A minibinder against the Mut7-C RNAse domain-containing protein from Thermoprotei

The surface that this 63-residue minibinder covers on the Mut7-C RNAse domain-containing protein is built from several helices, their neighbouring loops and a strand whose backbone is open to hydrogen bonding. Tryptophan, isoleucine, valine and proline supply nonpolar patches, interspersed with arginines, lysines and a few acidic groups. All structures and effects on binding described here come from computation rather than experiment.

The target sequence is: MARVVVDTMLGNLARWLRVLGVDVEYSRKFTDNEVLSCAYREGRAVITKDLGLHRRALKMGLKSVYIPPDVVDVAEMLVIVARELGISIRFDRGNTRCPICNTRLSMVSRAQVSTIVPPEVLNKYETFWYCPKCHKAYWQGNHWKTIIDVIERARSRLKRD

The starting binder sequence is: MELTPEEFEELLRSGLIEAWGYPALLSYYNKDNEVEKEVEAYLSDDGKIFFDKEEYLEYMKNQ

Predicted structure:
Amino acid sequence: MARVVVDTMLGNLARWLRVLGVDVEYSRKFTDNEVLSCAYREGRAVITKDLGLHRRALKMGLKSVYIPPDVVDVAEMLVIVARELGISIRFDRGNTRCPICNTRLSMVSRAQVSTIVPPEVLNKYETFWYCPKCHKAYWQGNHWKTIIDVIERARSRLKRD
Amino acid sequence: MELTPEEFEELLRSGLIEAWGYPALLSYYNKDNEVEKEVEAYLSDDGKIFFDKEEYLEYMKNQ
């Protein structure tokens, strides 16, 4: 799967890609030069809304995906990235990353998150993920329906085109 | 700027991935799609949003 660095304007997209299992470098503090340096040093494709940055990446021989500024729907952004980089728009329970810090998420037992997660949630859900860097627990609650709707919209659009 | 519960509910309907997690880390984006601020929140299964952990925990006891 492609590894990417995402410009500061695309923080939401970076987090979506991480949940889809993509290794994404993102920092609100990166300058354009730091984005390009990260891409070069680590062999990452650039994803950016900045046409100037996109052109600079291409001149350096880097892969670069341009997101037009008028594209604001994250599902449409996911389609563009999937086409350009061959990324699967599919949630994989065994291959997902923390949307906050990019660390690989581990599926964990109820016992492993019992001191973190409220008892009402522990009793209702069986599958949890845990980020050891952020100390955050994740489960497929009601908000997961919204997440899946976005993923499915993107997959449907990808097939149409 | 502070993210009100109403603003958060609107962002959830837009499909913000940040709502996934305990605690959730919510990002408010300006018109240039830059992160303007971040806040921790707690989401109940019936769609209520709490910015105070103790309020959330008390609410969950009654679910």

The binder has a helix at each end and three strands between them. Every mutation is in the binder, and each variant is made from, and compared with, the best design so far, called the working design.

The Glu10Lys and Leu25Tyr variant is predicted to bind better, and both mutations are kept. Position 10, in the first helix, makes no lasting contact with either side chain. On the second strand, Leu25 rests against target Ile100, and tyrosine keeps that contact while also reaching target Arg15. An aromatic ring is a good partner for arginine's long chain and flat charged tip, which may explain the gain, although the charge reversal at position 10 could contribute. The improvement comes despite binder Arg13 now lying near the similarly charged target Arg153.

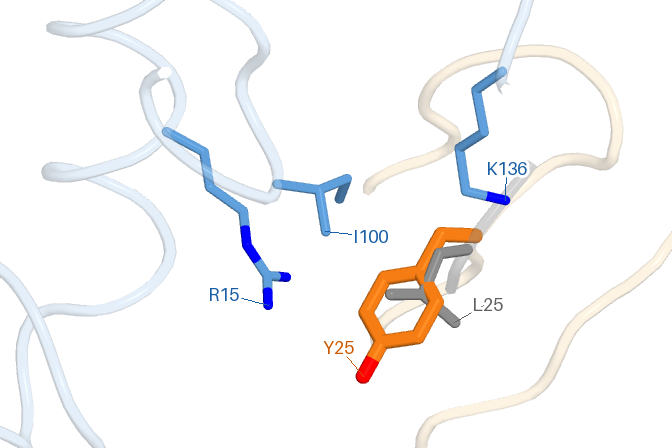
Leu25Tyr is shown with the old side chain in gray, the new one in orange, and target Arg15, Ile100 and Lys136 in blue. Only one of the repeated predictions is pictured each time, with dashes for its possible hydrogen bonds; some don't hold up in repeat predictions, and the text doesn't count them.

For Ser27Val, Tyr28Phe and Leu43Val, the prediction is greatly enhanced binding, and all three join the working design. Ser27 donates or accepts a hydrogen bond at target Arg15, whereas valine only grazes that residue. Position 28 stays out of contact, and position 43 lies against target His143 before and after. Elsewhere, binder Tyr29 leaves target Asn12 to hydrogen-bond with target Arg15, binder Glu38 loses its salt bridge to that arginine, and binder Asn33 meets target Val72. Valine favors strand conformations, so a better-organized sheet is a plausible cause, but no single mutation can be credited.

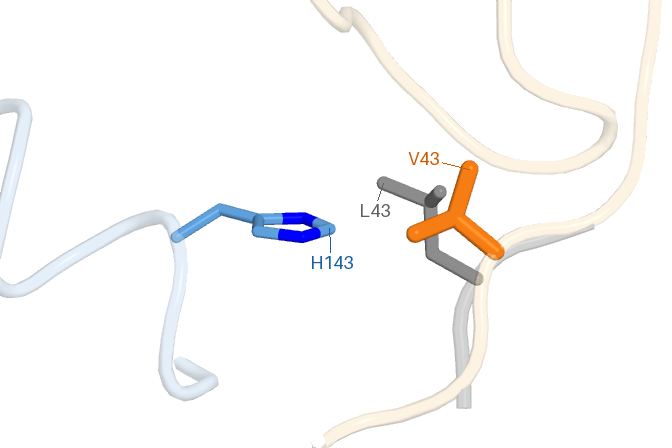
Leu43Val is shown beside target His143.

The Arg13Asn and Tyr22Val variant may well bind far less tightly than the working design, and is set aside. Arg13, in the first helix, touches target Thr146 and pairs with target Asp149. Tyr22, in a loop, nestles against target Ile116, Pro118 and Trp139 while its backbone hydrogen-bonds to that of target Ala137. The variant cannot be placed reliably on the target, so its contacts are unknown. Asparagine lacks the charge for the ion pair, and valine is probably too small to replace the ring.

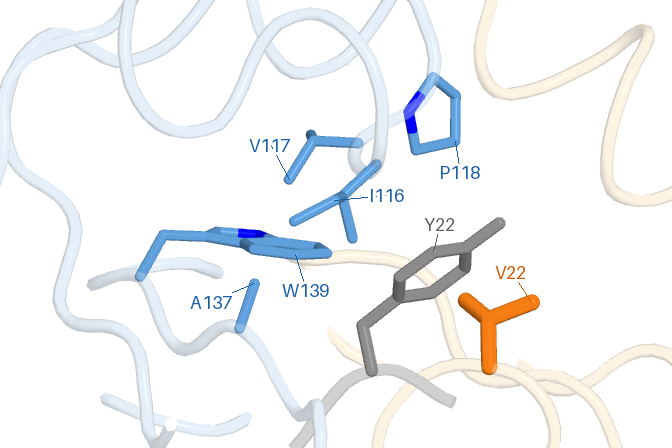
Tyr22Val is laid onto the earlier design's pose, near target Ile116, Pro118, Ala137 and Trp139.

The Arg13Lys, Pro23Trp and Glu38Thr variant is dropped, with much worse predicted binding. No dependable bound arrangement emerges. Lysine retains the charge that faces target Asp149, though with different geometry. Replacing Pro23 may loosen the loop whose backbone hydrogen-bonds to target Lys136, and threonine at position 38, on the third strand, cannot reproduce glutamate's salt bridge with target Arg28.

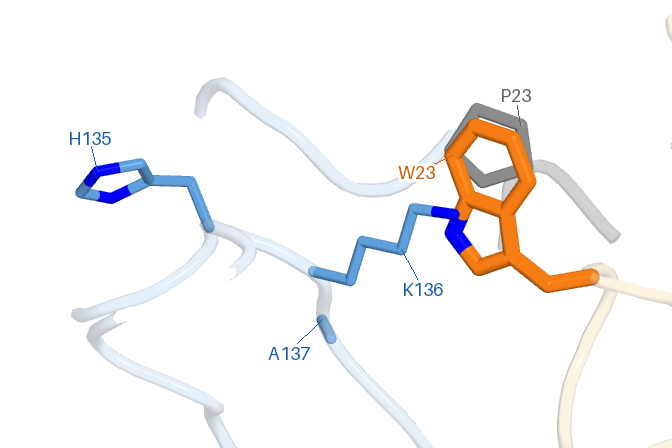
Pro23Trp is shown with target His135, Lys136 and Ala137.

With Phe8Met, Tyr25Leu and Ser44Thr, the computed result is reduced binding, and the working design stands. In the first helix, methionine loses the contact that Phe8 makes with target His143, and threonine on the third strand loses Ser44's faint touch on the same residue. Leu25 holds target Ile100 but no longer reaches target Arg15. Binder Leu12 also leaves the histidine, and binder Arg13 loses its salt bridge to target Asp149. New contacts, from the backbone of binder Ala19 to the histidine and from binder Val27 and Glu38 to target Arg15, apparently do not compensate.

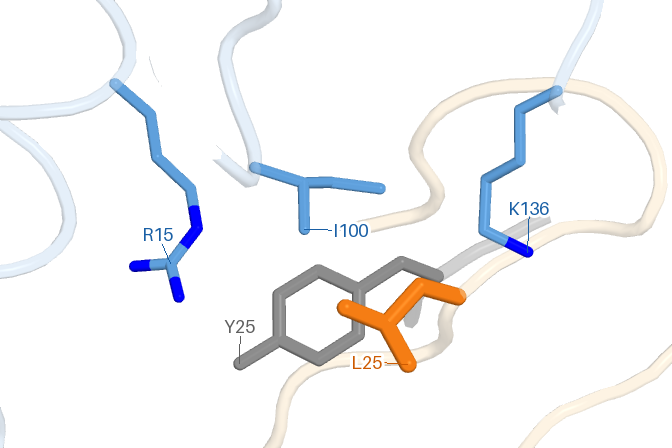
Tyr25Leu is shown with target Arg15, Ile100 and Lys136.

Taken together, Tyr22Trp and Pro23Gln are expected to give much weaker binding, and neither is kept. The variant's position on the target is uncertain. Both mutations alter the loop that hydrogen-bonds to target Lys136 and Ala137. Tryptophan is aromatic but may be too bulky for the tyrosine's site, while glutamine removes proline's restraint on the backbone.

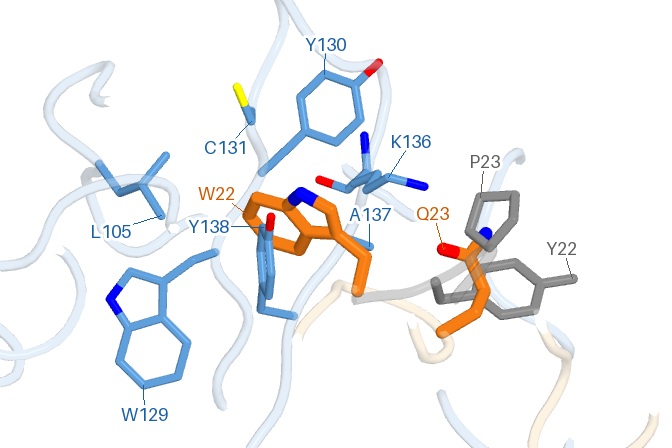
Tyr22Trp and Pro23Gln are laid onto the earlier design's pose, with target residues including Trp129, Lys136, Ala137 and Tyr138.

The Phe8Ser, Ala24Trp and Met60Asn variant is modelled as a far poorer binder and is discarded. It yields no trustworthy complex. Small polar groups replace the nonpolar ones that lie against target His143 (binder Phe8) and target Glu120 (binder Met60, in the second helix), probably weakening both contacts. On the second strand, tryptophan may also crowd the spot where Ala24 just brushes target Lys136.

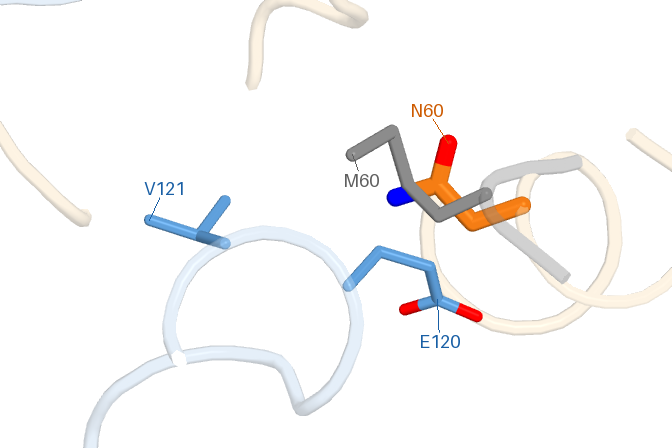
Met60Asn is shown with target Glu120 and Val121.

For Ala24Asp and Asn33Val, the prediction is sharply reduced binding, so the pair is left behind. Aspartate might seem suited to the nearby target Lys136, and valine to target Val72, which the loop residue Asn33 touches. However, aspartate is a poor strand former, and asparagine can adopt turn conformations that valine resists. The cost may therefore lie in the binder's own shape, though without a reliable complex the contacts cannot say.

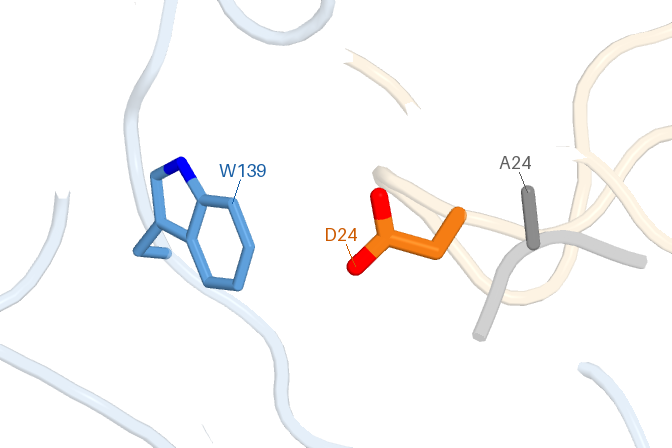
Ala24Asp is laid onto the earlier design's pose, beside target Trp139.

The Arg13Asp, Glu38Leu and Leu57Phe variant is expected to hold the target far less tightly and is not retained. Its binding mode is unresolved. Aspartate at position 13 would face the like charge of target Asp149, and leucine at 38 forfeits the ion pair with target Arg28. Phenylalanine enlarges a side chain of the second helix that rests on target Pro118, but its share in the loss is unknown.

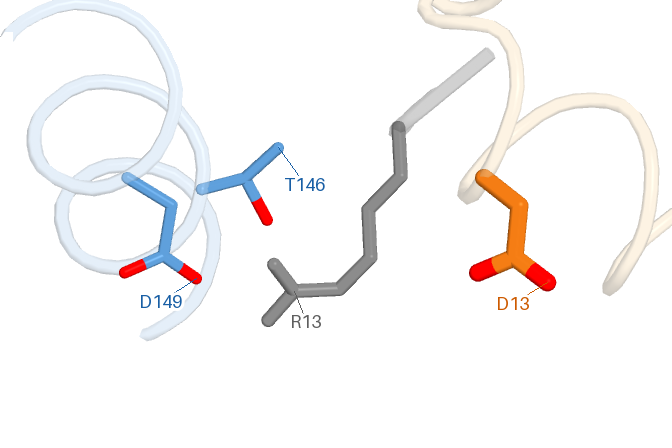
Arg13Asp is laid onto the earlier design's pose, with target Thr146 and Asp149.

The Glu18Phe, Tyr22Leu and Tyr25Phe variant is dropped, being predicted to bind much worse. It finds no well-defined place on the target. On the first strand, phenylalanine removes the charge with which Glu18 pairs with target Arg15, and position 25 loses its hydroxyl beside the same arginine. Leucine at 22 remains nonpolar but may fit target Pro118 and Trp139 less well than a flat ring.

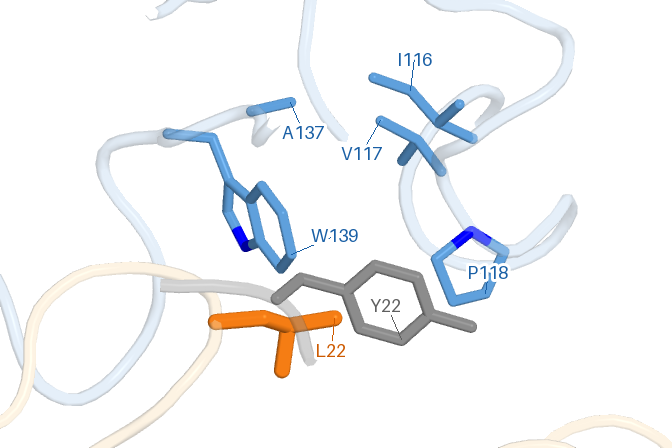
Tyr22Leu is shown with target Ile116, Pro118, Ala137 and Trp139.

With Phe8Val and Leu57Phe, computed binding falls steeply, and the working design is unchanged. Phe57 still lies on target Pro118, as leucine does, but Val8 fails to reach target His143. The salt bridge from binder Arg13 to target Asp149 also disappears, as does the contact of binder Asn33 with target Val72. This suggests that the Phe8 ring helps seat the first helix, although extra bulk at 57 could also shift the binder.

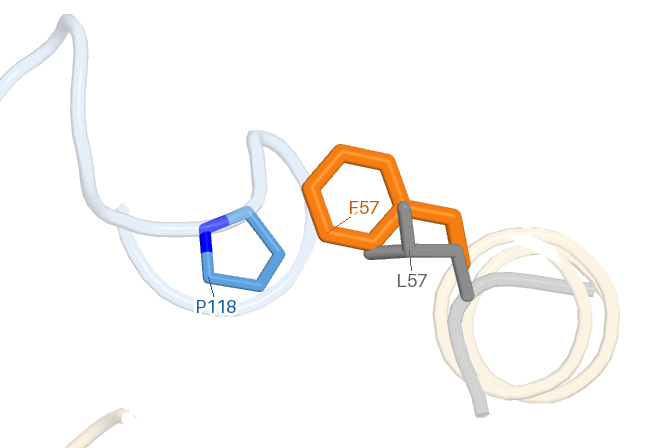
Leu57Phe is shown beside target Pro118.

The Leu12Lys and Asp45Gln variant is expected to bind much less tightly than the working design and is set aside. In the first helix, Leu12 fits against target His143 and Thr146, whereas lysine engages neither. In a loop, Gln45 preserves aspartate's hydrogen bonds to target Tyr125 and Asn142 but loses the salt bridge to target Lys124. Binder Phe8, Arg13 and Tyr25 also lose their respective contacts with target His143, Asp149 and Arg15, so the disturbance appears to spread beyond the mutated sites.

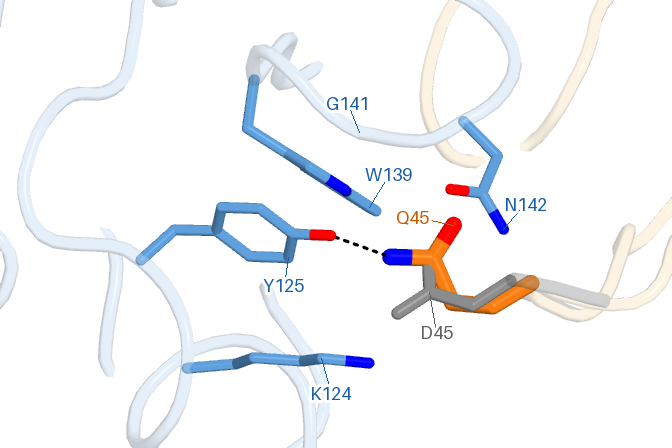
Asp45Gln is shown with target Lys124, Tyr125, Trp139 and Asn142.

The Leu12Tyr, Val27Pro and Tyr56Ala variant has far worse predicted binding and is discarded. With no credible complex, the causes can only be inferred. Tyrosine may overfill the space beside target His143 and Thr146, proline removes a backbone hydrogen-bond donor from the second strand, and alanine strips the second helix of a ring that covers target Pro118.

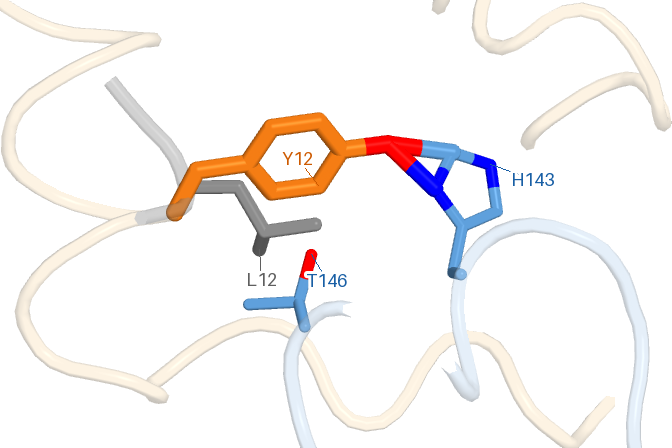
Leu12Tyr is shown with target His143 and Thr146.

For Pro23Leu, Ala24Leu and Glu38Pro, the prediction is a large loss of binding, and none is carried forward. The bound orientation is unclear. The leucines add flexibility and bulk where the binder meets target Lys136. Proline at 38 removes the charge facing target Arg28 and may distort the third strand.

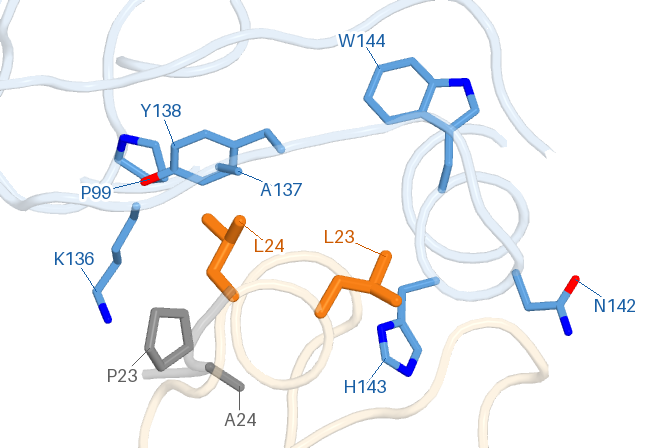
Pro23Leu and Ala24Leu are laid onto the earlier design's pose, with target residues including Pro99, Lys136, Tyr138 and His143.

Taken together, Phe8Leu, Val27Ala and Tyr29Phe are expected to weaken binding greatly and are not adopted. Each looks conservative, yet the variant has no convincing bound structure. Leucine removes the ring beside target His143, alanine favors a strand less than valine does, and phenylalanine lacks the hydroxyl with which Tyr29, on the second strand, presumably bonds to target Arg15. Several modest losses may add up.

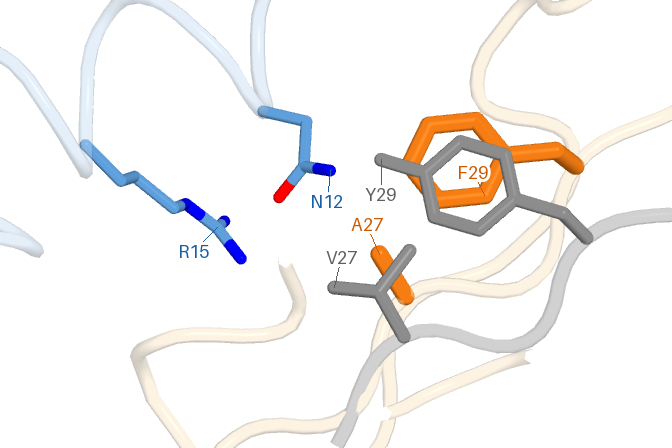
Tyr29Phe and Val27Ala are shown with target Asn12 and Arg15.

The Glu38Leu and Lys61Arg variant is modelled as binding far worse and is dropped. It too cannot be positioned with confidence. Lys61, in the second helix, only skims target Glu120, and arginine preserves its charge. Loss of the salt bridge from binder Glu38 to target Arg28 is thus the likelier cause, though it is not tested alone.

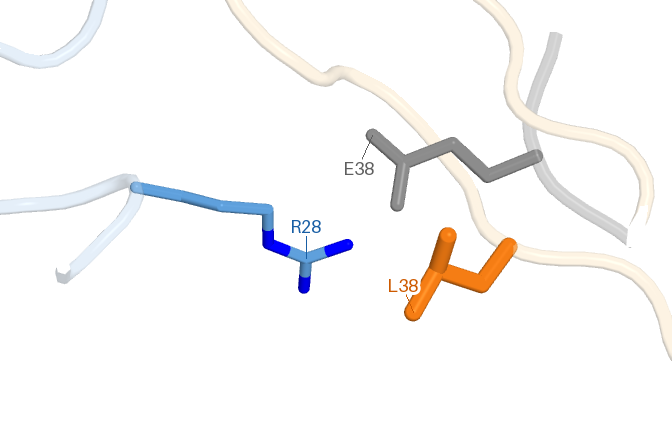
Glu38Leu is shown beside target Arg28.

With Arg13Glu and Ala24Asp, predicted binding is greatly reduced, and neither mutation is kept. No reliable structure shows the new contacts. Glutamate would turn the attraction to target Asp149 into repulsion, while aspartate puts a charge at a strand position that may need to stay small and neutral.

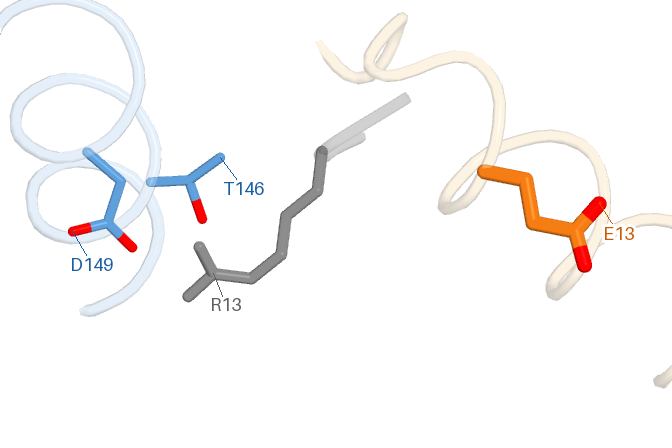
Arg13Glu is laid onto the earlier design's pose, with target Thr146 and Asp149.

The best design overall carries Glu10Lys, Leu25Tyr, Ser27Val, Tyr28Phe and Leu43Val. It is predicted to bind far better than the starting binder, and its interface is modelled with confidence.

Its sequence is: MELTPEEFEKLLRSGLIEAWGYPAYLVFYNKDNEVEKEVEAYVSDDGKIFFDKEEYLEYMKNQ

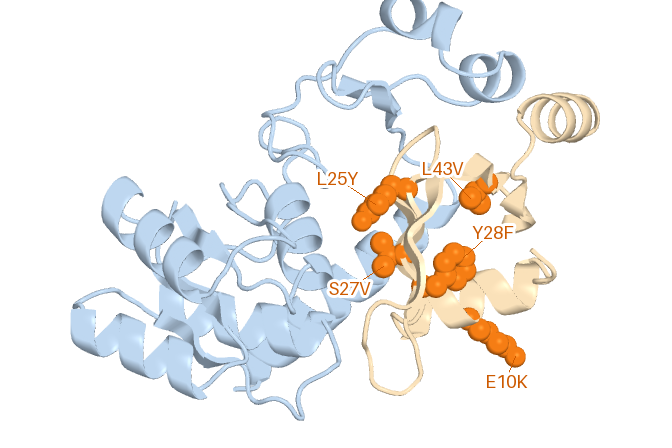
The whole final complex is shown with the target in pale blue, the binder in pale orange and the side chains that differ from the start as orange spheres.

The predictions favor a binder that covers this target's nonpolar patches with closely fitted side chains. Binder Trp20, never varied, lies against target Arg15, Trp16, Val19, Pro99 and Ile147. Binder Tyr22 and Pro23 present a loop backbone to the target's strand, with the tyrosine ring joining binder Tyr56 and Leu57 around target Pro118. Binder Phe8, Leu12 and Val43 surround target His143, and binder Tyr25 spans target Arg15 and Ile100. Valines at binder positions 27 and 43, along with Phe28, accompany the largest predicted gain.

Around this packing, the predictions favor complementary charges: binder Arg13 opposite target Asp149, and binder Glu18, Glu38, Glu40 and Asp45 opposite target Arg15, Arg28, Lys136 and Lys124, respectively. Binder Tyr29 adds a hydrogen bond to target Arg15. Because the mutations come in groups, each individual preference remains an inference. Collectively, the predictions argue against neutralizing or reversing the paired charges, replacing the binder's rings at positions 8 and 22 or its proline at 23, adding bulk or charge at 12 or 24, and placing proline in its strands.